# Mutational analysis of a minibinder against a FAS1-like dehydratase domain-containing protein

The target is a bacterial FAS1-like dehydratase domain-containing protein.

Target sequence: MADQSLVGYQFPSFRFKVEEGKIAEFAKAILCTDACYFDPEAARRQGFCALPAPPTFSTVSMHWHPPQEGNPLNLDLKRVLAGGNEWEYLRPVLAGEEFTVRSHIADVTCKRGAKGEMTLIVRETGFYDKQDQLALIARSTIIELPPPPPMDEHEVLPT

Starting binder sequence: NSKRRKKYELEVKFPKPSWVPIFLPDLRALAALIKRIFGDRVKLKLTVDGDTIKLDIDIEIEEN

This is the structural model for those sequences.
């Protein structure tokens, strides 16, 4: 189903603005009450000139409201699982900033699991500021499980 | 009664180790939320390594 030719596939880019209200909503949704997400003075005491985005804000928040454009990777969605997420911050992501978000398939590998080979697909997303400087790399690992064994034809006995 | 364990990994790497104490409560809050959703079906391990916070999530899932 998925193969190495997917490496380099680019998803449609979009604009993403970091808003204080969305930071506060996200922090509340994950039950975080740290004052730096609500109070600019608390953020300044931590060394931030504006409210910082919570570490998982950018990817998790965007995942809840993605544009849906079919199945460009041609995956069998019934056998697709999330394997993990990584965030690599190169600098803070702060309220008031606006980014161009670009995603691509960075890697496709196979791993041997207990029930056969599964395909691991890494989607890499970069957050680029108005000077085209990268602030954050987010990586999502997607797993496509092996198909179940075929069973239709082998239960028909010709003899 | 088809059940299996699924592993899911979250990792955040910061520019400096001094950021870790600032944001570690977030990862703890996220872990607590995941535990609230899955209850006894989930095991969680939160670790800090220098500039990195890692949350390992192990969930028991029912197959159809």
């Amino acid at each position: 189903m998925a193969d190495q030719s997917l490496v380099g596939y680019q998803f449609p880019s979009f604009r993403f603005k970091v808003e204080e209200g969305k930071i506060a909503e996200f922090a509340k949704a994950i039950l975080c009450t740290d004052a730096c997400y609500f109070d600019p003075e608390a953020a300044r005491r931590q060394g931030f000139c504006a409210l910082p985005a919570p570490p998982t804000f950018s990817t998790v928040s965007m995942h809840w409201h993605p544009p849906q454009e079919g199945n460009p990777l041609n995956l069998d969605l019934k056998r697709v699982l999330a394997g993990g997420n990584e965030w690599e911050y190169l600098r803070p992501v702060l309220a008031g900033e606006e980014f161009t978000v670009r995603s691509h398939i960075a890697d496709v590998t196979c791993k041997r699991g207990a029930k056969g080979e599964m395909t691991l697909i890494v989607r890499e997303t970069g957050f680029y500021d108005k000077q085209d400087q990268l602030a954050l790399i987010a990586r999502s690992t997607i797993i496509e499980l092996p198909p179940p064994p075929p069973m239709d034809e082998h239960e028909v006995l010709p003899t | 009664n088809s059940k299996r364990r699924k592993k899911y990994e979250l990792e955040v790497k910061f520019p400096k180790p001094s950021w870790v104490p600032i944001f570690l409560p977030d990862l703890r809050a996220l872990a607590a939320l995941i535990k609230r959703i899955f209850g006894d079906r989930v095991k969680l391990k939160l670790t800090v390594d220098g500039d990195t916070i890692k949350l390992d999530i192990d969930i028991e899932i029912e197959e159809n």

All structures and binding outcomes described here are computational predictions, not measurements.

## V12Y/W19T/F23M

V12Y/W19T/F23M is predicted to impair binding, so the starting design remains the incumbent. On the binder's helix, Thr19 loses the tryptophan's contacts with target Phe48, Arg91 and Pro92, and Met23 no longer reaches target Tyr37. On its first strand, Tyr12 trades packing against target Tyr89 for a hydrogen bond to Thr59. Lost aromatic packing is a plausible cause, though the mutations cannot be separated.

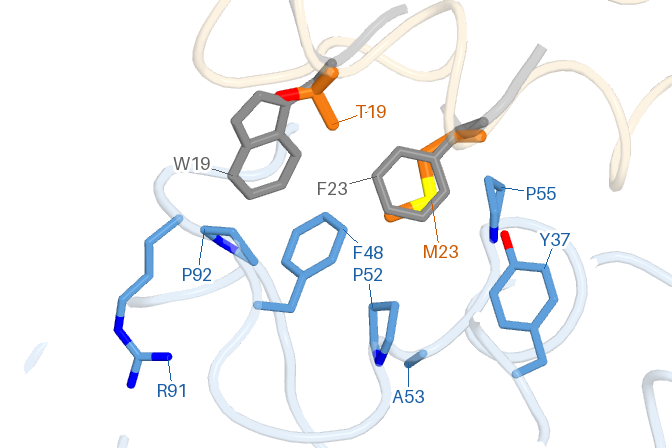
F23M and W19T near target Tyr37, Phe48 and Pro92, with old side chains gray, new ones orange and target residues blue. Here and below, any dashes link polar atoms that lie close in one sampled model; the text goes by what most predictions agree on, which may be fewer bonds.

## K6Y

Predicted affinity increases with K6Y, and this variant becomes the incumbent. Like the lysine, the tyrosine on the binder's first strand rests against target Leu81, but it adds a hydrogen bond to the backbone of target Ala82. A ring that packs while presenting a hydroxyl probably suits this site.

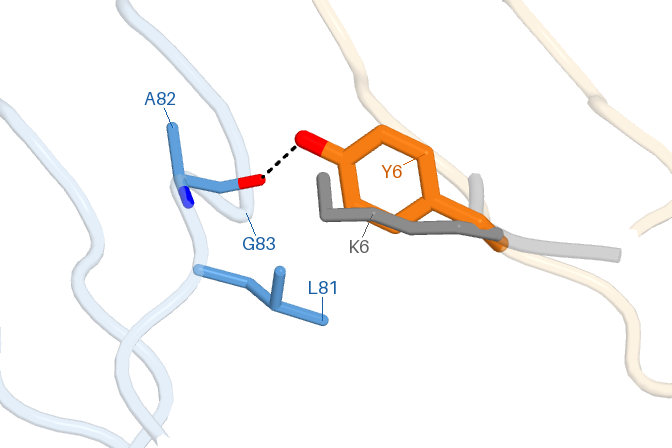
K6Y beside target Leu81, Ala82 and Gly83.

## L10Q/I22F

The modelled interface deteriorates sharply with L10Q/I22F, which is discarded. Binder Gln10 keeps the leucine's contact with target Trp87 but loses Thr56. Binder Phe22 reaches beyond target Phe48 to Cys36 and Gln46, while its neighbor Phe23 loses target Tyr37. Either a polar amide in a hydrophobic site or disturbed helix packing could be responsible.

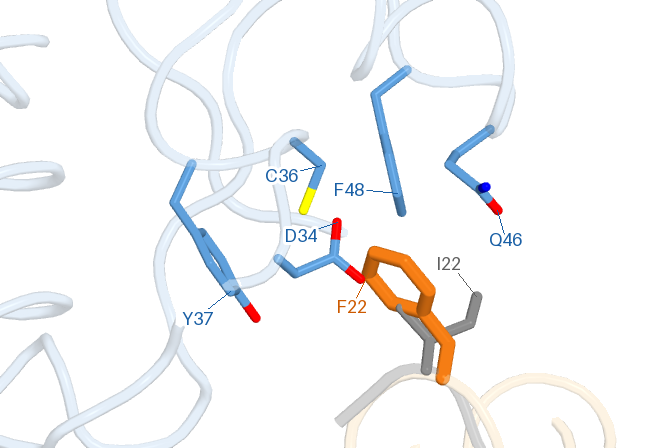
I22F near target Cys36, Tyr37, Gln46 and Phe48.

## L10I

L10I leaves predicted affinity essentially unchanged and is not retained. The isoleucine also keeps target Trp87 and loses Thr56, so losing Thr56 is unlikely by itself to explain the previous result.

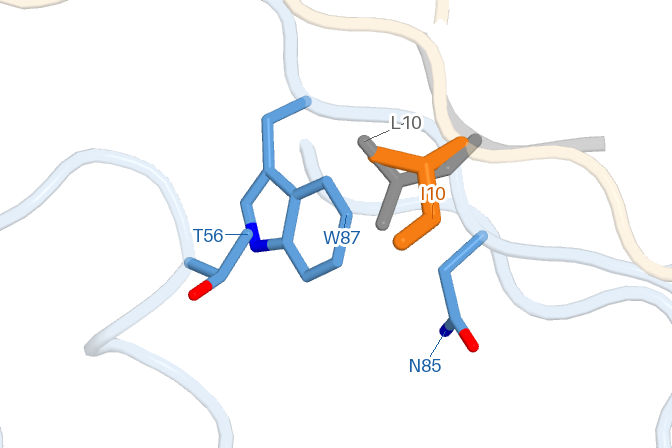
L10I beside target Thr56, Asn85 and Trp87.

## S2Y/Y8N/F14V

S2Y/Y8N/F14V is computed to be strongly unfavorable, and the incumbent stands. Binder Tyr8 lies along target Ala82 to Asn85 and hydrogen-bonds to Asn85, whereas Asn8 offers only a hydrogen bond to the target's Gly84 backbone. In the binder's loop, Val14 loses target Pro55 and only grazes Tyr89; position 2 makes no stable contact either way. Glycines expose flat backbone that a ring can cover, so removing the ring at position 8 may contribute.

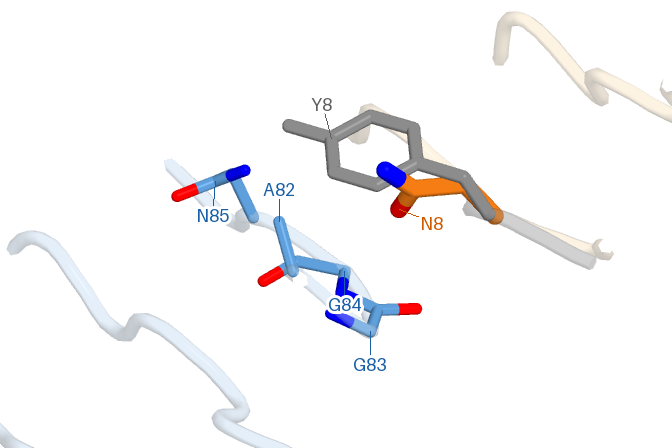
Y8N over target Ala82, Gly83, Gly84 and Asn85.

## K7S/V12I/I22Y

Predicted affinity decreases with K7S/V12I/I22Y, which is set aside. Binder position 7 stays peripheral, and Ile12 meets the same target residues as valine: Pro55, Trp87 and Tyr89. Binder Tyr22 shifts from target Phe48 to Gln46, and binder Trp19 also loses Phe48. Uncovering that ring, or crowding at position 12, might account for the decline.

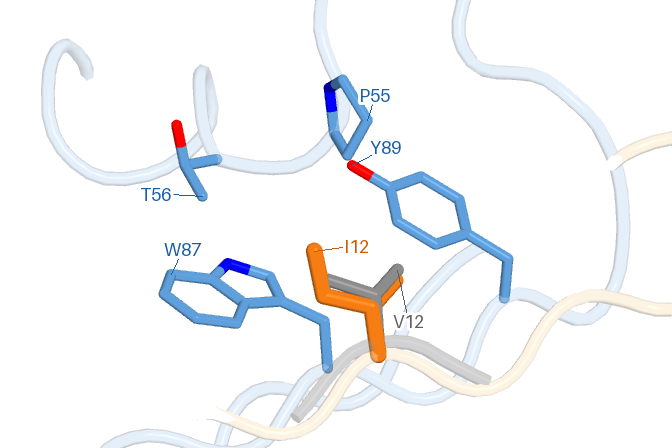
V12I among target Pro55, Thr56, Trp87 and Tyr89.

## V12T/L33F/E63K

V12T/L33F/E63K is predicted to be very harmful and is dropped. Binder Thr12 keeps target Pro55 and Tyr89 but loses Trp87. Binder Phe33 touches target Leu31 as leucine does, and position 63 has no persistent contact with either charge. Threonine is shaped like valine but brings a hydroxyl into a hydrophobic cluster, a possible penalty that this variant does not isolate.

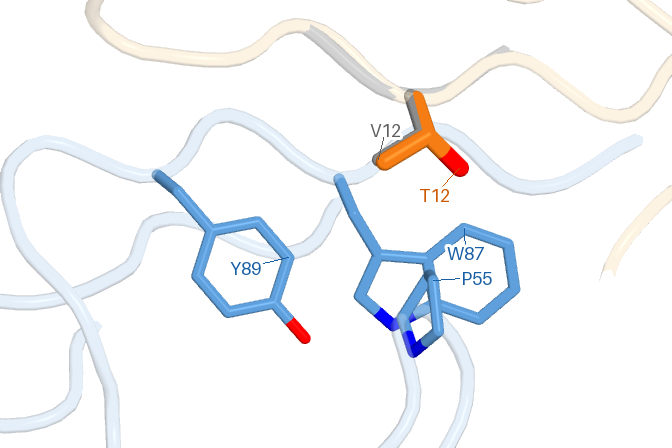
V12T among target Pro55, Trp87 and Tyr89.

## Y8H/E11K

Y8H/E11K is computed to be neutral, leaving the incumbent in place. Binder His8 still covers target Ala82 to Gly84 and hydrogen-bonds to Asn85, consistent with a ring being useful here. Binder Lys11 packs against target Glu86 and removes a close pairing of negative charges. Any benefit may be offset, since binder Glu9 loses its backbone hydrogen bond to target Gly83.

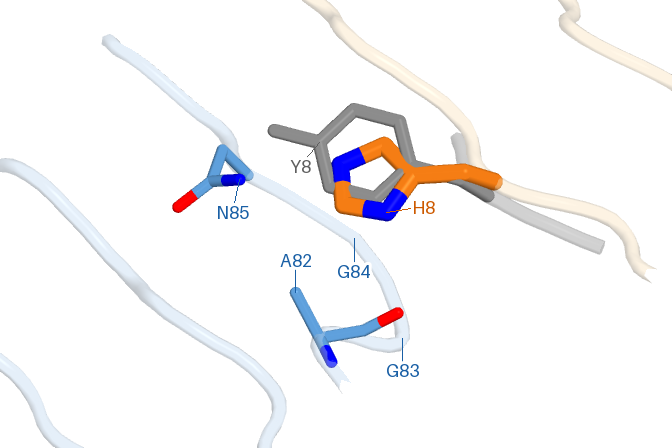
Y8H over target Ala82, Gly83, Gly84 and Asn85.

## L10M/E11I/K13R

The modelled interface improves with L10M/E11I/K13R, and all three mutations are carried forward. They lie on the binder strand that pairs with target Asn85 to Tyr89, and those backbone hydrogen bonds persist. Met10 keeps target Trp87 while losing Thr56, and Arg13 lies against target Glu88 as lysine does. Ile11 replaces a like-charge approach to target Glu86 with packing. Relief of repulsion by a β-branched, strand-favoring residue is a reasonable explanation, but no single mutation can be credited.

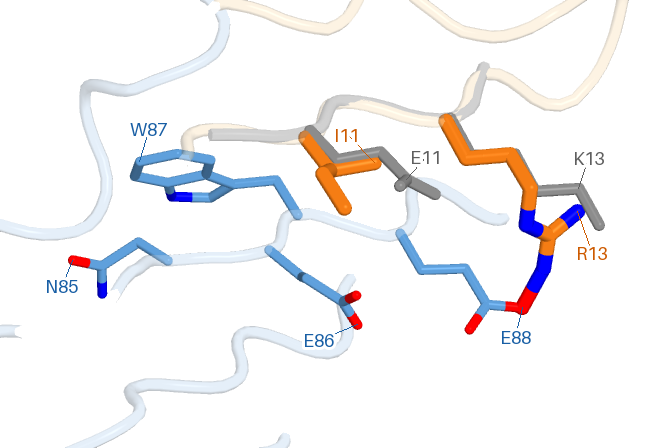
K13R and E11I opposite target Asn85, Glu86, Trp87 and Glu88.

## E63D

E63D is predicted to be harmless but brings no gain and is not adopted. Neither acid, near the binder's C-terminus, holds a stable contact with the target, so shortening the side chain presumably matters little.

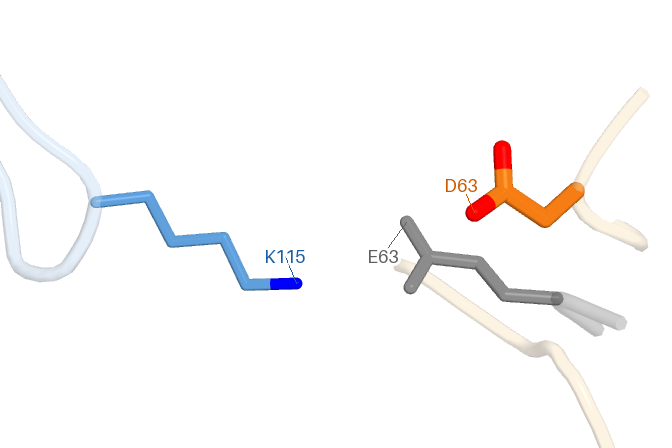
E63D with target Lys115.

## E9Q

With E9Q, predicted affinity holds steady and the incumbent is kept. Binder Gln9 maintains backbone pairing with target Asn85 but not Gly83, while binder Arg13 gains a salt bridge to target Glu86. Position 9 engages through its main chain, which may explain the indifference to charge.

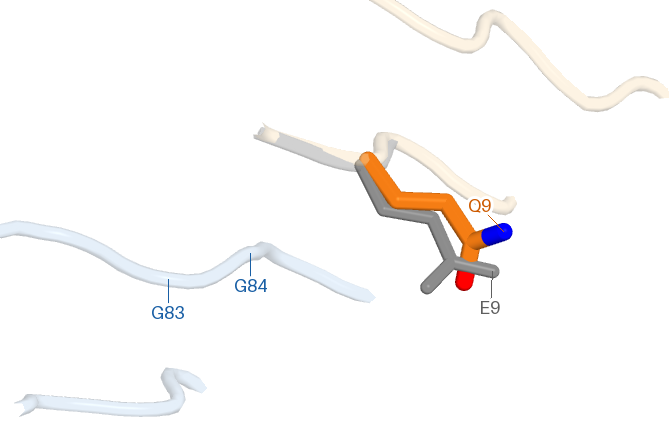
E9Q near target Gly83 and Gly84.

## Y8F/W19Y

Y8F/W19Y makes little difference to predicted binding and is not carried forward. Binder Phe8 loses the hydrogen bond to target Asn85 and packs only against Gly83. Binder Tyr19 retains target Phe48 and Pro92 but gives up Arg91. Both positions appear to tolerate another aromatic residue.

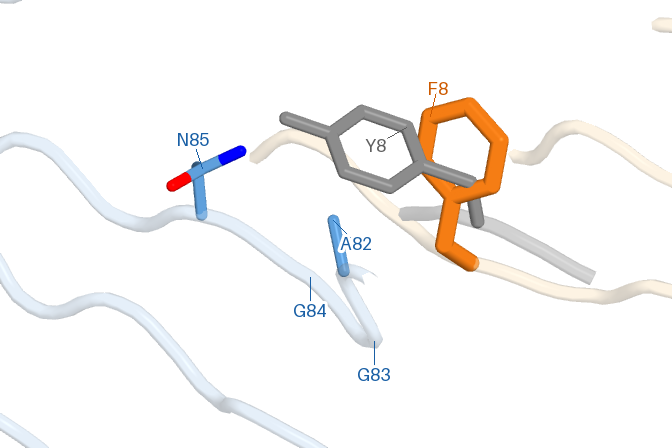
Y8F near target Ala82, Gly83, Gly84 and Asn85.

## L27A

L27A is computed to be unfavorable and is rejected. Leu27 on the binder's helix touches target Pro55, which alanine cannot reach. Binder Asp26 also loses Pro55, and binder Phe23 loses target Pro52, suggesting that the leucine helps seat the surrounding helix.

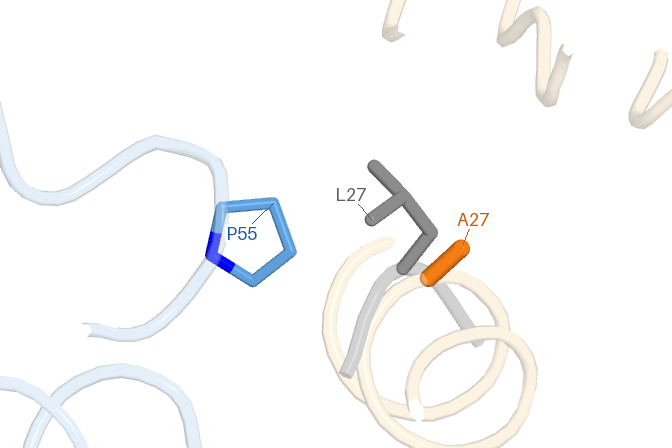
L27A beside target Pro55.

## Y8F/M10Q/I11E

Y8F/M10Q/I11E is predicted to impair binding, so the incumbent stays. Binder Phe8 loses the hydrogen bond to target Asn85, while binder Gln10 gains one and still touches target Trp87. Binder Glu11 again sits near the like charge of target Glu86. Because Y8F is tolerated alongside W19Y, the two polar substitutions are the likelier causes.

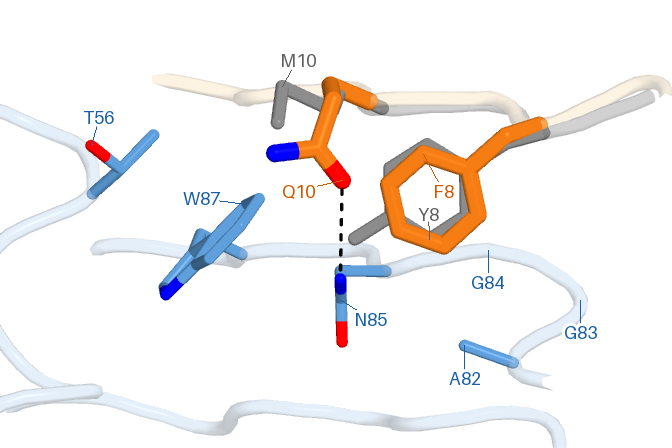
Y8F and M10Q near target Gly83, Gly84, Asn85 and Trp87.

## I11E/R13K/K16R

The modelled interface deteriorates with I11E/R13K/K16R, which is also discarded. Binder Lys13 preserves the backbone pairing and the contact with target Glu88, and loop position 16 stays unengaged. The return of binder Glu11 beside target Glu86, shared with the preceding variant, points to repulsion without proving it.

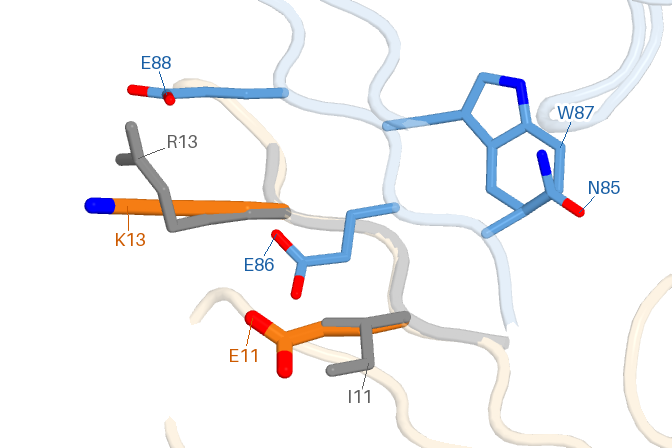
R13K and I11E opposite target Glu86, Trp87 and Glu88.

## F23D/R36H

Predicted affinity decreases with F23D/R36H, and neither mutation is kept. Binder Phe23 sits among target Tyr37, Phe48, Pro52 and Pro55, none of which Asp23 engages. Binder His36 loses only a glancing contact with target Leu31. A small, charged side chain probably cannot substitute for a ring in this hydrophobic patch, although F23D is not tested alone.

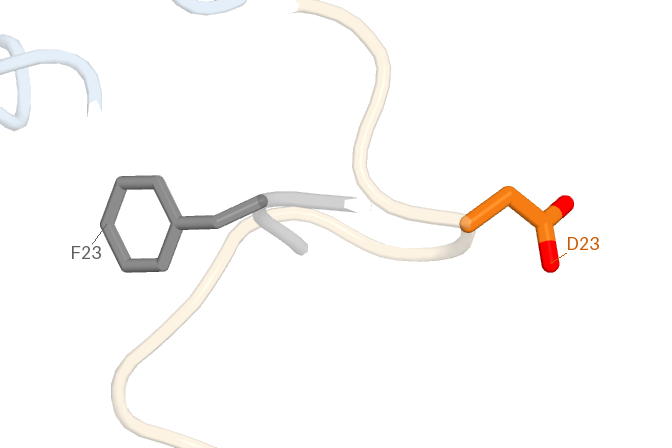
F23D, with the old binder laid onto the new pose and no target residue close enough to be drawn.

## W19Y/D26F

W19Y/D26F is predicted to improve binding and becomes the incumbent. Binder Asp26 hydrogen-bonds to target Tyr37 and touches Pro55. The phenylalanine gives up that bond but nestles among the target's own Phe26, Ile30, Cys32, Tyr37, Pro54 and Pro55, while binder Phe14 and Leu27 lose contact with that last proline. Binder Tyr19 again keeps target Phe48 and Pro92. Since Y8F/W19Y is neutral, filling this largely nonpolar site is the likely source of the gain, though no variant isolates D26F.

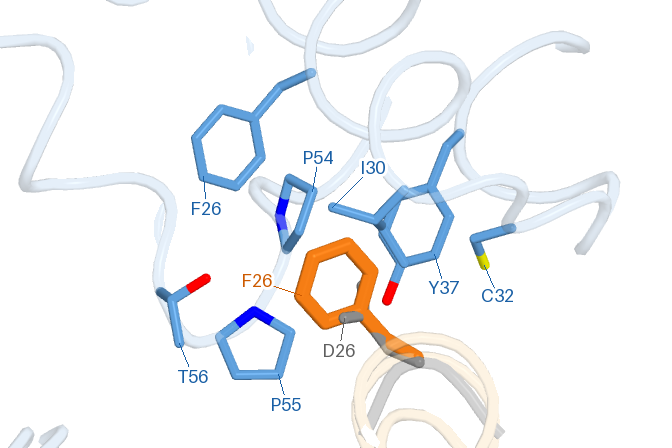
D26F among target Phe26, Ile30, Cys32, Tyr37, Pro54 and Pro55.

## K6Y/L10M/E11I/K13R/W19Y/D26F

The best design overall carries K6Y/L10M/E11I/K13R/W19Y/D26F. Its interface is modelled with confidence, and its predicted binding is far better than that of the starting design.

Final binder sequence: NSKRRYKYEMIVRFPKPSYVPIFLPFLRALAALIKRIFGDRVKLKLTVDGDTIKLDIDIEIEEN

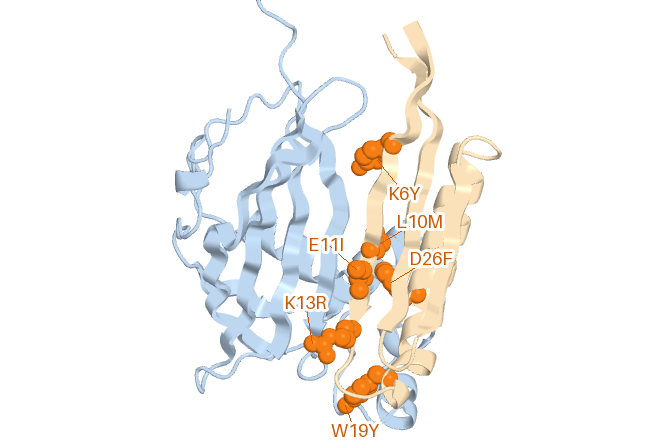
The final complex, with the target pale blue, the binder pale orange and side chains that differ from the start as orange spheres.

The predictions favor a binder strand that pairs with the target's backbone from Gly83 to Tyr89. Along it, they favor tyrosine at position 6 to hydrogen-bond to target Ala82, a ring at 8 over the target's glycines, a nonpolar residue at 10 against target Trp87, and valine at 12. Isoleucine at 11 and arginine at 13 suit the positions facing target Glu86 and Glu88.

On the binder's helix, they favor aromatic residues at 19, 23 and 26, covering the target surface around Phe48, Tyr37 and Pro55, with isoleucine kept at 22 and leucine at 27. They argue against shortening binder Leu27 to alanine. Less certainly, because these mutations come in combinations, they also disfavor an acid at 11 or 23, a polar residue at 10 or 12, extra bulk at 12 or 22, and loss of the ring at 8, 14 or 19.